# Designing a helical minibinder against a pectinesterase inhibitor domain

The target is a pectinesterase inhibitor domain-containing protein from Liquidambar formosana.

Target sequence: MKSLMSLTTIFLLISQFSVLADDNLIEKTCKQTPFYDLCVATLQNDSRSTSGNVPALGGIMVDAVAVKATELLHHIQELLKGTTDPKVKRSLKECASIYHAVRDADVPQATQAFAFGNYKFAEQAMNDAANEADTCQSKFVRSPLTVSNKNEHDLATVAASIAKFLL

Starting binder sequence: MSRRGRDPNGRFSEEAWERLRSLKFAIKATIRLRRSVASLSDGDDYDDILDDLDAAKDALASARRRLWERLKA

Backbone model:
């Protein structure tokens, strides 16, 4: 027996190298963002990150913005069922319009811009989404959406920062 | 090296992206108009107009999607 390396050993070495390379890319990418821990956690929880490049990581982050916008819209609808204060009810309806704009306009623009390599337009759309989250938050004296609005703002800012890094 | 159906002049490609961005703003403007009309009444007085604005937003989103598909071809 002259060979000391089995197919299993070669496979394990290739698999280990691939995992380390993907983790390094996520860390390098997230260092370019103002929310490193959120960036790393979001990308590590998405299986598409293990086979991605930096633009693909940007697209994953845009998808996270979209998922959070949908969750916010569902949460707003539930709050509207139980809200009797007219000022809070109006602010919740304004936030619903805001997050429809994020999901229906900002997200498609950023997704397509990342996929087609026009990172200027991805950055602009995700900055708009971050500003929309802040606008929703500003509609309340005591917001029932503070944690969710901040999470959406921060996710969109990470996506915008990844796009800016690609410029 | 690779031909990908892009505008060979580059400038047309930039202008095409500006049109996609303009459609994004039209969608957002229509959503804002819907909220503004909805704020005129606490009830359902304007539901038919709100339905029309929803259809307009959907038509703009469809037009934007169709433009995107044409540009990436």
């Amino acid at each position: 027996m002259k060979s000391l390396m089995s197919l299993t050993t070669i496979f394990l070495l290739i698999s280990q190298f691939s995992v380390l390379a993907d983790d390094n890319l996520i860390e390098k990418t997230c260092k370019q963002t103002p929310f490193y821990d959120l960036c790393v956690a979001t990308l590590q929880n998405d299986s598409r990150s293990t086979s991605g490049n930096v633009p693909a990581l940007g697209g994953i982050m845009v998808d996270a913005v979209a998922v959070k916008a949908t969750e916010l819209l569902h949460h707003i609808q539930e709050l509207l069922k139980g809200t009797t204060d007219p000022k809070v009810k109006r602010s919740l309806k304004e936030c619903a319009s805001i997050y429809h704009a994020v999901r229906d306009a900002d997200v498609p623009q950023a997704t397509q811009a990342f996929a087609f390599g026009n990172y200027k337009f991805a950055e602009q759309a995700m900055n708009d989404a971050a500003n929309e989250a802040d606008t929703c938050q500003s509609k309340f004296v005591r917001s029932p959406l503070t944690v969710s609005n901040k999470n959406e703002h921060d996710l969109a800012t990470v996506a915008a920062s990844i796009a800016k890094f690609l410029l | 090296m690779s031909r990908r159906g892009r505008d060979p002049n580059g400038r047309f490609s930039e202008e095409a992206w500006e049109r996609l961005r303009s459609l994004k703003f039209a969608i957002k403007a229509t959503i804002r108009l819907r909220r503004s009309v909805a704020s005129l009444s606490d009830g359902d007085d304007y539901d038919d107009i709100l339905d029309d604005l929803d259809a307009a937003k959907d038509a703009l989103a469809s037009a934007r999607r169709r433009l995107w598909e044409r540009l990436k071809a």

The site is mostly helical. At one end, the target presents the aromatic rings of Phe116 and Phe121, near Lys120. The middle holds Gln109, Gln112 and Gln124, next to the small Ala101 and Ala105 and the acidic Asp104, Asp106, Asp128 and Glu132. The far end is lined by Arg90, Lys93, Glu94, Ser97 and His100.

The 73-residue binder lays its first helix along this site, with further contacts from its second helix and an N-terminal loop. Throughout, residues numbered 90 or higher are the target's, and lower numbers are the binder's.

All structures and effects described here come from computation, not from experiment. Each variant is made from, and compared with, the best design so far, called the template.

## The central contacts and the aromatic end

Variant 1. What happens when the binder takes two mutations, lysine 24 to arginine and tryptophan 68 to methionine?

Result: The pair is predicted to destabilize the complex strongly, so the starting design remains the template. There, Lys24 lies against the target's Ala105 and Gln109 and forms salt bridges with Asp106 and Asp128, while Trp68 rests on Gln112 and Phe116. The variant cannot be placed reliably on the target, so its contacts offer no explanation, and neither mutation can be blamed alone.

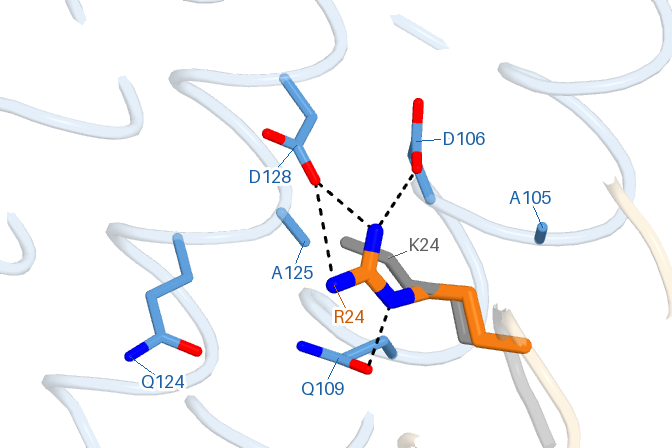
Lysine 24 to arginine near target Asp106, Gln109 and Asp128, with the old side chain in gray, the new one in orange and target residues in blue. Here and below, any dashes link polar atoms that lie close in one sampled model; a bond that most other predictions lack is treated as absent in the text.

Variant 2. How does the complex respond to lysine 28 to arginine?

Result: This mutation is predicted to destabilize it and is not kept. Lys28, on the first helix, lies over the target's Ala101 and Ala105 and pairs with Asp106 and Glu132. Arginine keeps the alanines and Glu132 but loses Asp106, and the binder's Arg6 leaves Phe116. Since the charge is unchanged, lysine's compact amino group probably fits between these acids better than a broad guanidinium group.

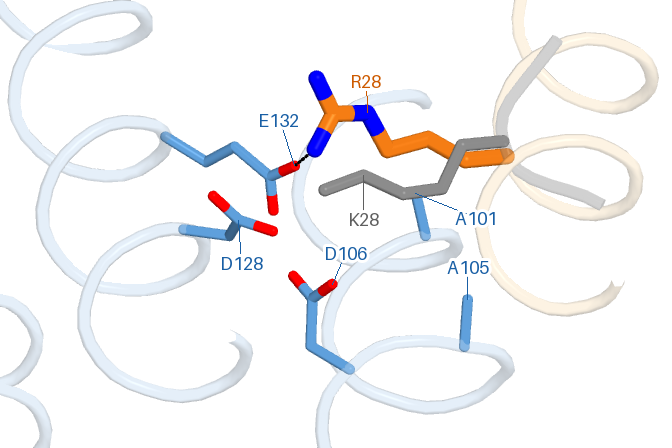
Lysine 28 to arginine, with target Ala101, Ala105, Asp106, Asp128 and Glu132.

Variant 3. What follows from glutamate 14 to arginine together with glutamate 18 to lysine?

Result: A less stable complex is predicted, and the template stands. Both glutamates sit early in the first helix and touch the target's Phe121, and Glu14 also pairs with Lys120. Arg14 makes no lasting contact, Lys18 only grazes Phe121, and Arg6 again leaves Phe116. Positive charge probably suits the neighborhood of Lys120 poorly, although the two reversals cannot be separated.

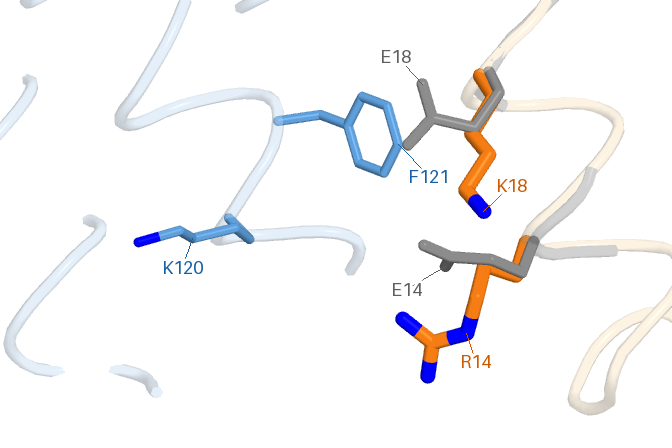
Glutamate 14 to arginine and glutamate 18 to lysine, beside target Lys120 and Phe121.

Variant 4. On the second helix, what is the effect of arginine 64 to histidine?

Result: It is predicted to destabilize the complex greatly and is dropped. Arg64 lies against the target's Gln109 and hydrogen bonds to both Gln109 and Gln112. Histidine touches Pro108 and keeps the bond to Gln109, but the bond to Gln112 disappears, as does the contact between binder Trp68 and Phe116. The shorter side chain seems unable to span the two glutamines.

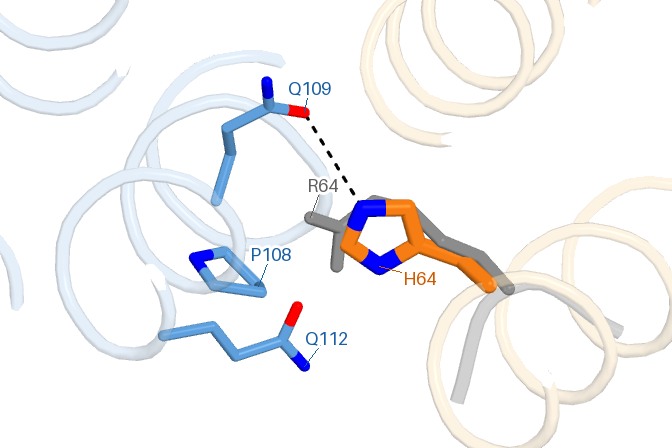
Arginine 64 to histidine, with target Pro108, Gln109 and Gln112.

Variant 5. How do arginine 6 to aspartate, leucine 20 to isoleucine and arginine 64 to lysine fare together?

Result: The prediction is a large destabilization, and none is carried forward. In the template, the loop residue Arg6 touches the target's Phe116, Leu20 just brushes Gln109, and Arg64 bonds to Gln109 and Gln112. Lysine has less reach and hydrogen-bonding capacity than arginine, which may matter, but without a dependable model of this complex the cause stays open.

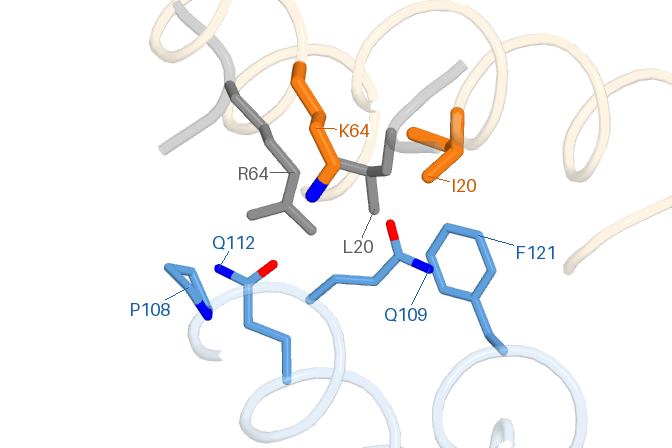
Arginine 64 to lysine and leucine 20 to isoleucine, with target Pro108, Gln109, Gln112 and Phe121.

Variant 6. What about tryptophan 17 to tyrosine, leucine 50 to valine and lysine 72 to asparagine?

Result: These mutations are predicted to destabilize the complex severely, leaving the template unchanged. Trp17 spreads its ring system across the target's Gln112, Ala113, Phe116, Asn118 and Phe121. Lys72 touches Phe116, and Leu50 has no persistent partner on the target. A smaller ring at position 17 might cover the patch less well, but the variant's placement is too uncertain to show this.

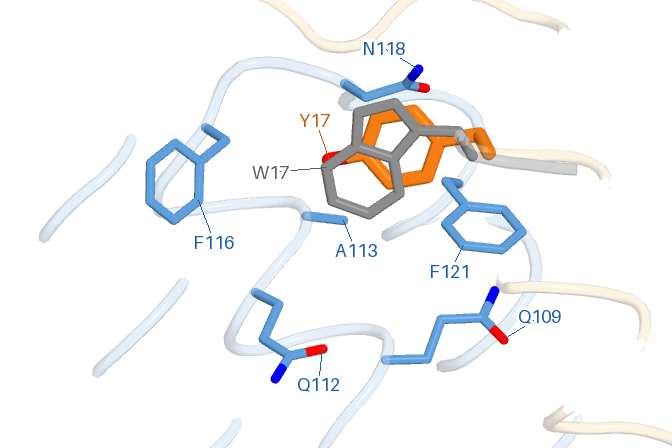
Tryptophan 17 to tyrosine, among target Gln112, Ala113, Phe116, Asn118 and Phe121.

Variant 7. What comes of pairing tryptophan 17 to leucine with arginine 21 to serine?

Result: The complex is predicted to be far less stable, and the pair is discarded. Of the tryptophan's partners, Leu17 retains only Phe121. Arg21 lies on Phe121 and hydrogen bonds to the target's Gln124, whereas serine loses the bond and hardly reaches the ring. Binder Glu14 also loses Lys120 and Phe121. Shrinking both side chains likely uncovers the aromatic end, and a new salt bridge from Lys28 to Asp128 does not compensate.

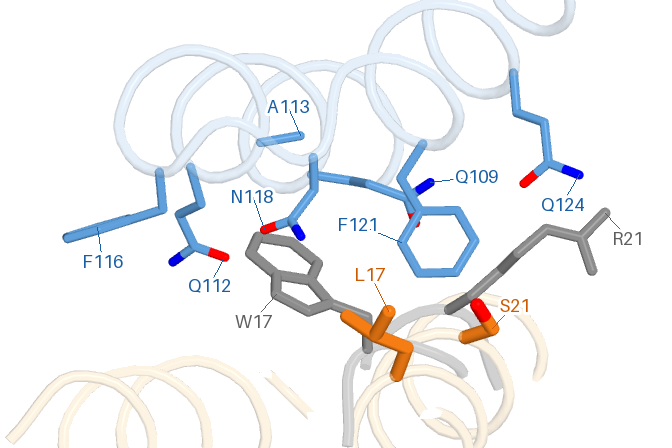
Tryptophan 17 to leucine and arginine 21 to serine, near target Phe116, Phe121 and Gln124.

## The first helix and its neighbors

Variant 8. What do phenylalanine 25 to arginine and isoleucine 31 to arginine do?

Result: Together they are predicted to destabilize the complex strongly, so neither is kept. Phe25 only skims the target's Asp128, while Ile31 nestles against Ser97, His100 and Ala101. A long, charged side chain may fit poorly in the isoleucine's place. That remains a guess, since two residues change and no trustworthy bound arrangement emerges.

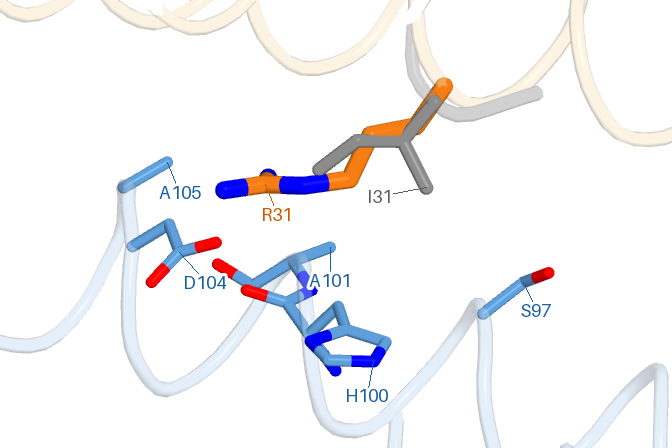
Isoleucine 31 to arginine, with the variant laid onto the template's pose, near target Ser97, His100 and Ala101.

Variant 9. What happens with arginine 21 to glutamine and arginine 35 to tyrosine?

Result: The pair is predicted to stabilize the complex, and this variant becomes the template. Gln21 preserves the contact with the target's Phe121 and the hydrogen bond to Gln124. Arg35 touches Glu94 and Ser97 but sits near the like charge of Arg90, whereas Tyr35 lies against Ala96, Ser97 and His100 and hydrogen bonds to His100. Elsewhere, Lys28 gains a salt bridge to Asp128, while Arg6 and Trp17 leave Phe116. Relief of charge repulsion is a plausible reason for the gain, though neither mutation is tested alone.

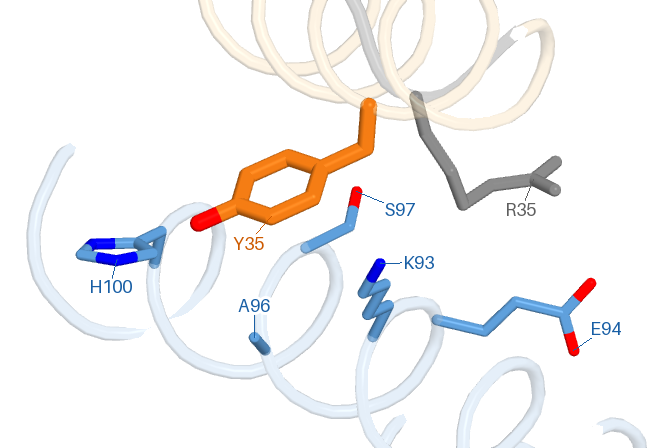
Arginine 35 to tyrosine, with target Lys93, Glu94, Ala96, Ser97 and His100.

Variant 10. How does lysine 28 to proline affect this template?

Result: A large destabilization is predicted, and lysine stays. Proline still touches the target's Ala101 and Ala105 but gives up the salt bridges to Asp106, Asp128 and Glu132. It also lacks the backbone amide hydrogen that a helix uses, so lost charge pairing and helix strain may both contribute.

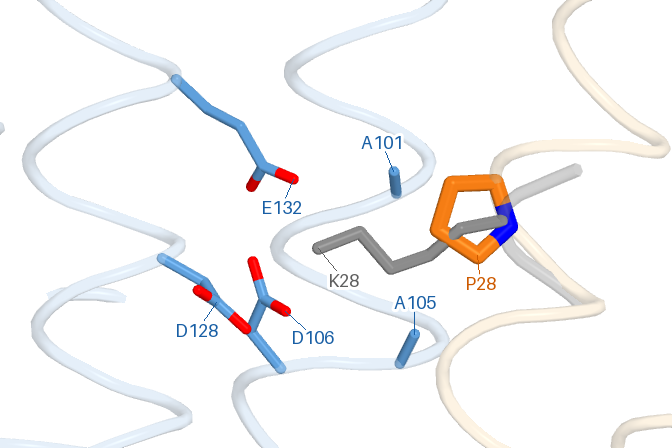
Lysine 28 to proline, with target Ala101, Ala105, Asp106, Asp128 and Glu132.

Variant 11. What is the combined effect of glutamate 18 to serine, glutamine 21 to phenylalanine and lysine 72 to glutamate?

Result: The set is predicted to destabilize the complex and is not adopted. Positions 18 and 21 both lose the target's Phe121, and Phe21 touches Gln124 without the hydrogen bond that glutamine makes. Glu72 keeps Phe116 and adds a bond to Asn118, but binder Glu14 loses its salt bridge and Trp17 slips off Gln112 and Ala113. The losses along the first helix appear to outweigh the gains.

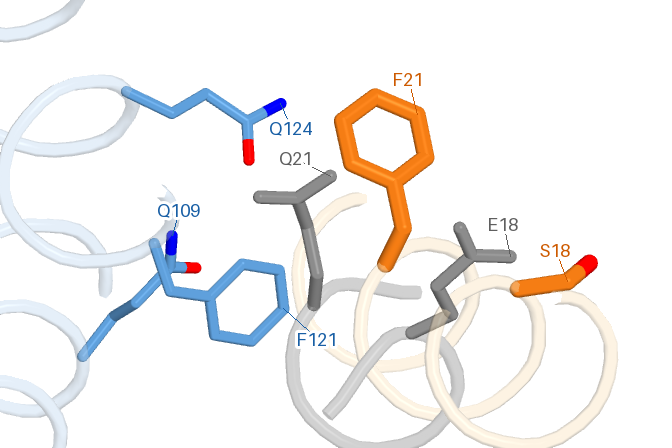
Glutamine 21 to phenylalanine and glutamate 18 to serine, with target Gln109, Phe121 and Gln124.

Variant 12. Where do arginine 11 to glutamine, isoleucine 27 to phenylalanine and lysine 28 to glutamate lead?

Result: They are predicted to destabilize the complex greatly, and the template holds. Gln11 loosens the loop's contact with the target's Gly117. Phe27 keeps Ala105 and reaches Asp104, which loses its salt bridge to binder Lys57. Glu28 still covers the alanines but now puts negative charge beside Asp106, Asp128 and Glu132. This repulsion is a likely contributor, although the other mutations may share the cost.

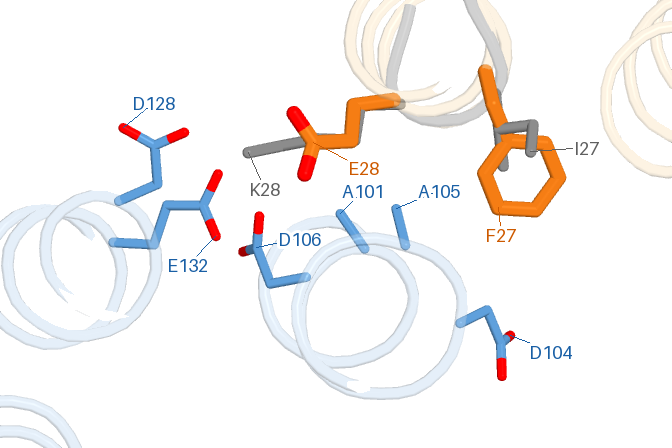
Lysine 28 to glutamate and isoleucine 27 to phenylalanine, near target Asp104, Asp106, Asp128 and Glu132.

## Where both helices meet the target's glutamines

Variant 13. What follows from arginine 64 to leucine with tryptophan 68 to threonine?

Result: The predicted complex is much less stable, and both mutations are dropped. Leucine cannot replace arginine's hydrogen bonds to the target's Gln109 and Gln112, and it finds no lasting contact. Thr68 keeps Gln112 but loses Phe116. On the first helix, Glu18 and Ile27 also lose their partners, suggesting that the disturbance spreads across the interface.

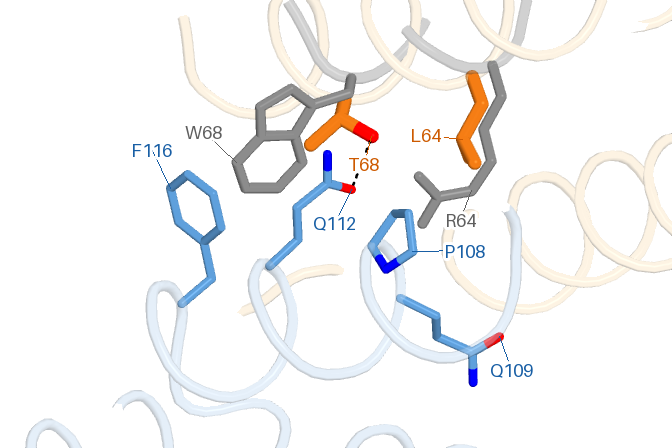
Tryptophan 68 to threonine and arginine 64 to leucine, with target Pro108, Gln109, Gln112 and Phe116.

Variant 14. What does lysine 24 to arginine do on its own?

Result: It is predicted to stabilize the complex and enters the template. Arg24 keeps lysine's contacts with the target's Ala105 and Gln109 and its salt bridges to Asp106 and Asp128. It also reaches Ala125 and hydrogen bonds to Gln109. The larger head group seems to help because it adds partners without giving any up, unlike arginine at position 28.

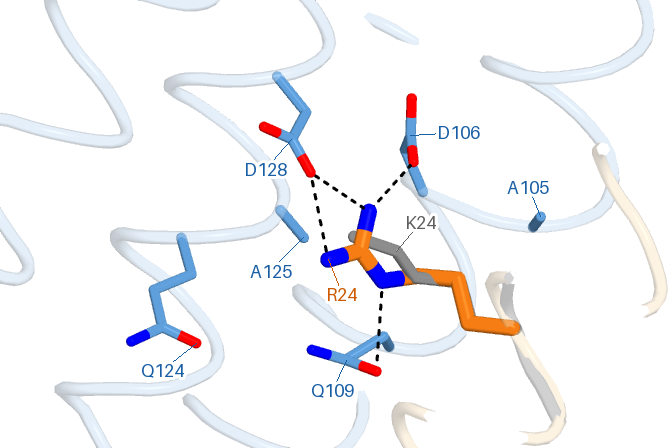
Lysine 24 to arginine, near target Ala105, Asp106, Gln109, Ala125 and Asp128.

Variant 15. How do alanine 61 to lysine and tryptophan 68 to methionine fare?

Result: Predicted stability is essentially unchanged, so the template stays as it is. Ala61 has no regular contact, whereas Lys61 forms a salt bridge with the target's Asp104. Met68 touches Gln112 and Phe116 as tryptophan does, and binder Tyr35 shifts from Ala96 and His100 toward Arg90, Lys93 and Glu94. These effects may be small or may cancel. Arg24 and Met68 coexist here, so their poor showing in variant 1 apparently depends on the surrounding sequence.

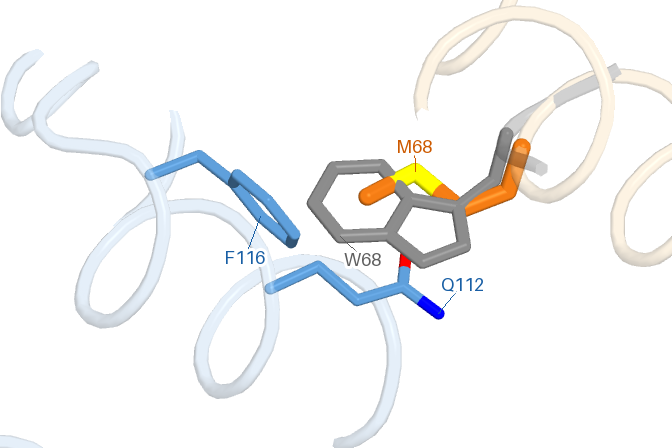
Tryptophan 68 to methionine, with target Gln112 and Phe116.

Variant 16. What does arginine 64 to histidine do in the present template?

Result: It is again predicted to destabilize the complex, though less sharply than in variant 4, and arginine stays. His64 touches the target's Gln109 but hydrogen bonds to neither glutamine. Binder Trp68 gains a bond to Gln112, which may soften the loss, while Trp17 leaves Gln112, and Glu14 and Glu18 leave Phe121.

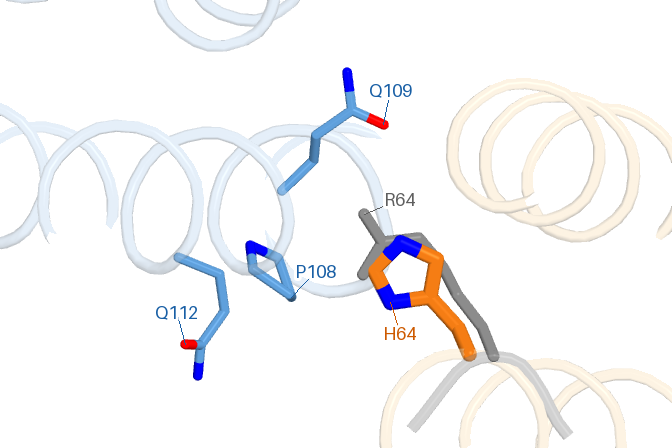
Arginine 64 to histidine, beside target Pro108, Gln109 and Gln112.

Variant 17. What happens when phenylalanine 12 to isoleucine accompanies alanine 61 to lysine and tryptophan 68 to methionine?

Result: The combination is predicted to stabilize the complex, and all three mutations join the template. Lys61 pairs with the target's Asp104 in place of binder Lys57, and Met68 retains Gln112 and Phe116. Tyr35 gains Lys93 but loses its bond to His100, and Arg64 loses its bond to Gln109. Only position 12 differs from variant 15, which points to the loop isoleucine as the deciding change in this setting. Both phenylalanine and isoleucine touch Phe116, so the contacts do not explain why.

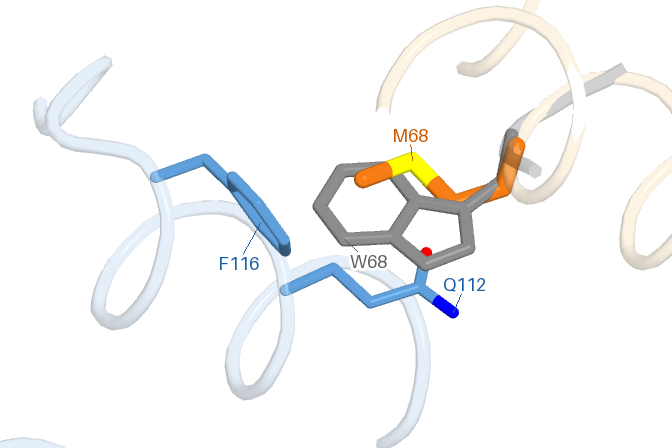
Tryptophan 68 to methionine, beside target Gln112 and Phe116.

Variant 18. What is the effect of glutamate 14 to alanine, glutamine 21 to methionine and arginine 64 to phenylalanine?

Result: Strong destabilization is predicted, and the template is retained. Ala14 loses the target's Lys120 and Phe121. Met21 touches Phe121 and Gln124 but lacks the hydrogen bonds that Gln21 now makes to Gln109 and Gln124. Phe64 stays against Gln109 without bonding to Gln112. Each mutation removes a polar interaction, and nonpolar contact appears to be a poor substitute for them collectively.

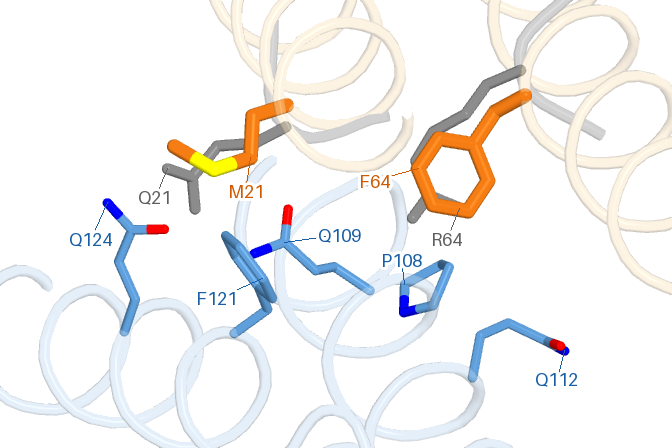
Glutamine 21 to methionine and arginine 64 to phenylalanine, near target Gln109, Gln112, Phe121 and Gln124.

## The whole interface

The best design is variant 17, predicted to form a far more stable complex than the starting binder, with a confidently modelled interface. It carries phenylalanine 12 to isoleucine, arginine 21 to glutamine, lysine 24 to arginine, arginine 35 to tyrosine, alanine 61 to lysine and tryptophan 68 to methionine.

Final binder sequence: MSRRGRDPNGRISEEAWERLQSLRFAIKATIRLRYSVASLSDGDDYDDILDDLDAAKDALKSARRRLMERLKA

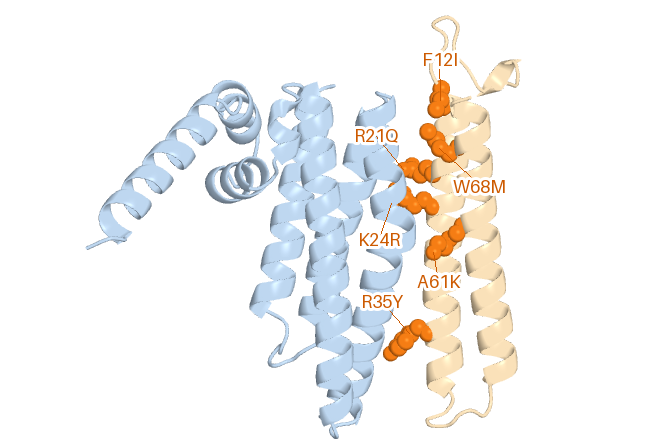
The whole final complex, with the target in pale blue, the binder in pale orange and the side chains that differ from the start as orange spheres.

Against the target's acidic middle, the predictions favor positive side chains of particular shapes: arginine at binder position 24 for Asp106 and Asp128, and lysine at 28 for Asp106 and Glu132. At 64 they favor arginine, long enough to hydrogen bond to Gln112. These preferences rest on single mutations. Lys61 pairs with Asp104, but its own benefit is not established.

At the aromatic end, the predictions favor isoleucine over phenylalanine at 12. Combined mutations also suggest keeping the broad ring of Trp17, an acid at 14 facing Lys120, a hydrogen-bonding residue at 21 facing Gln124, and tryptophan or methionine at 68 to reach Phe116. At the far end, they point to nonpolar Ile31 and neutral Tyr35.

The changes to avoid, by these predictions, are proline or negative charge at 28, smaller side chains over the target's phenylalanines, positive charge near its Lys120 or Arg90, and replacements that give up the hydrogen bonds to its Gln112 and Gln124.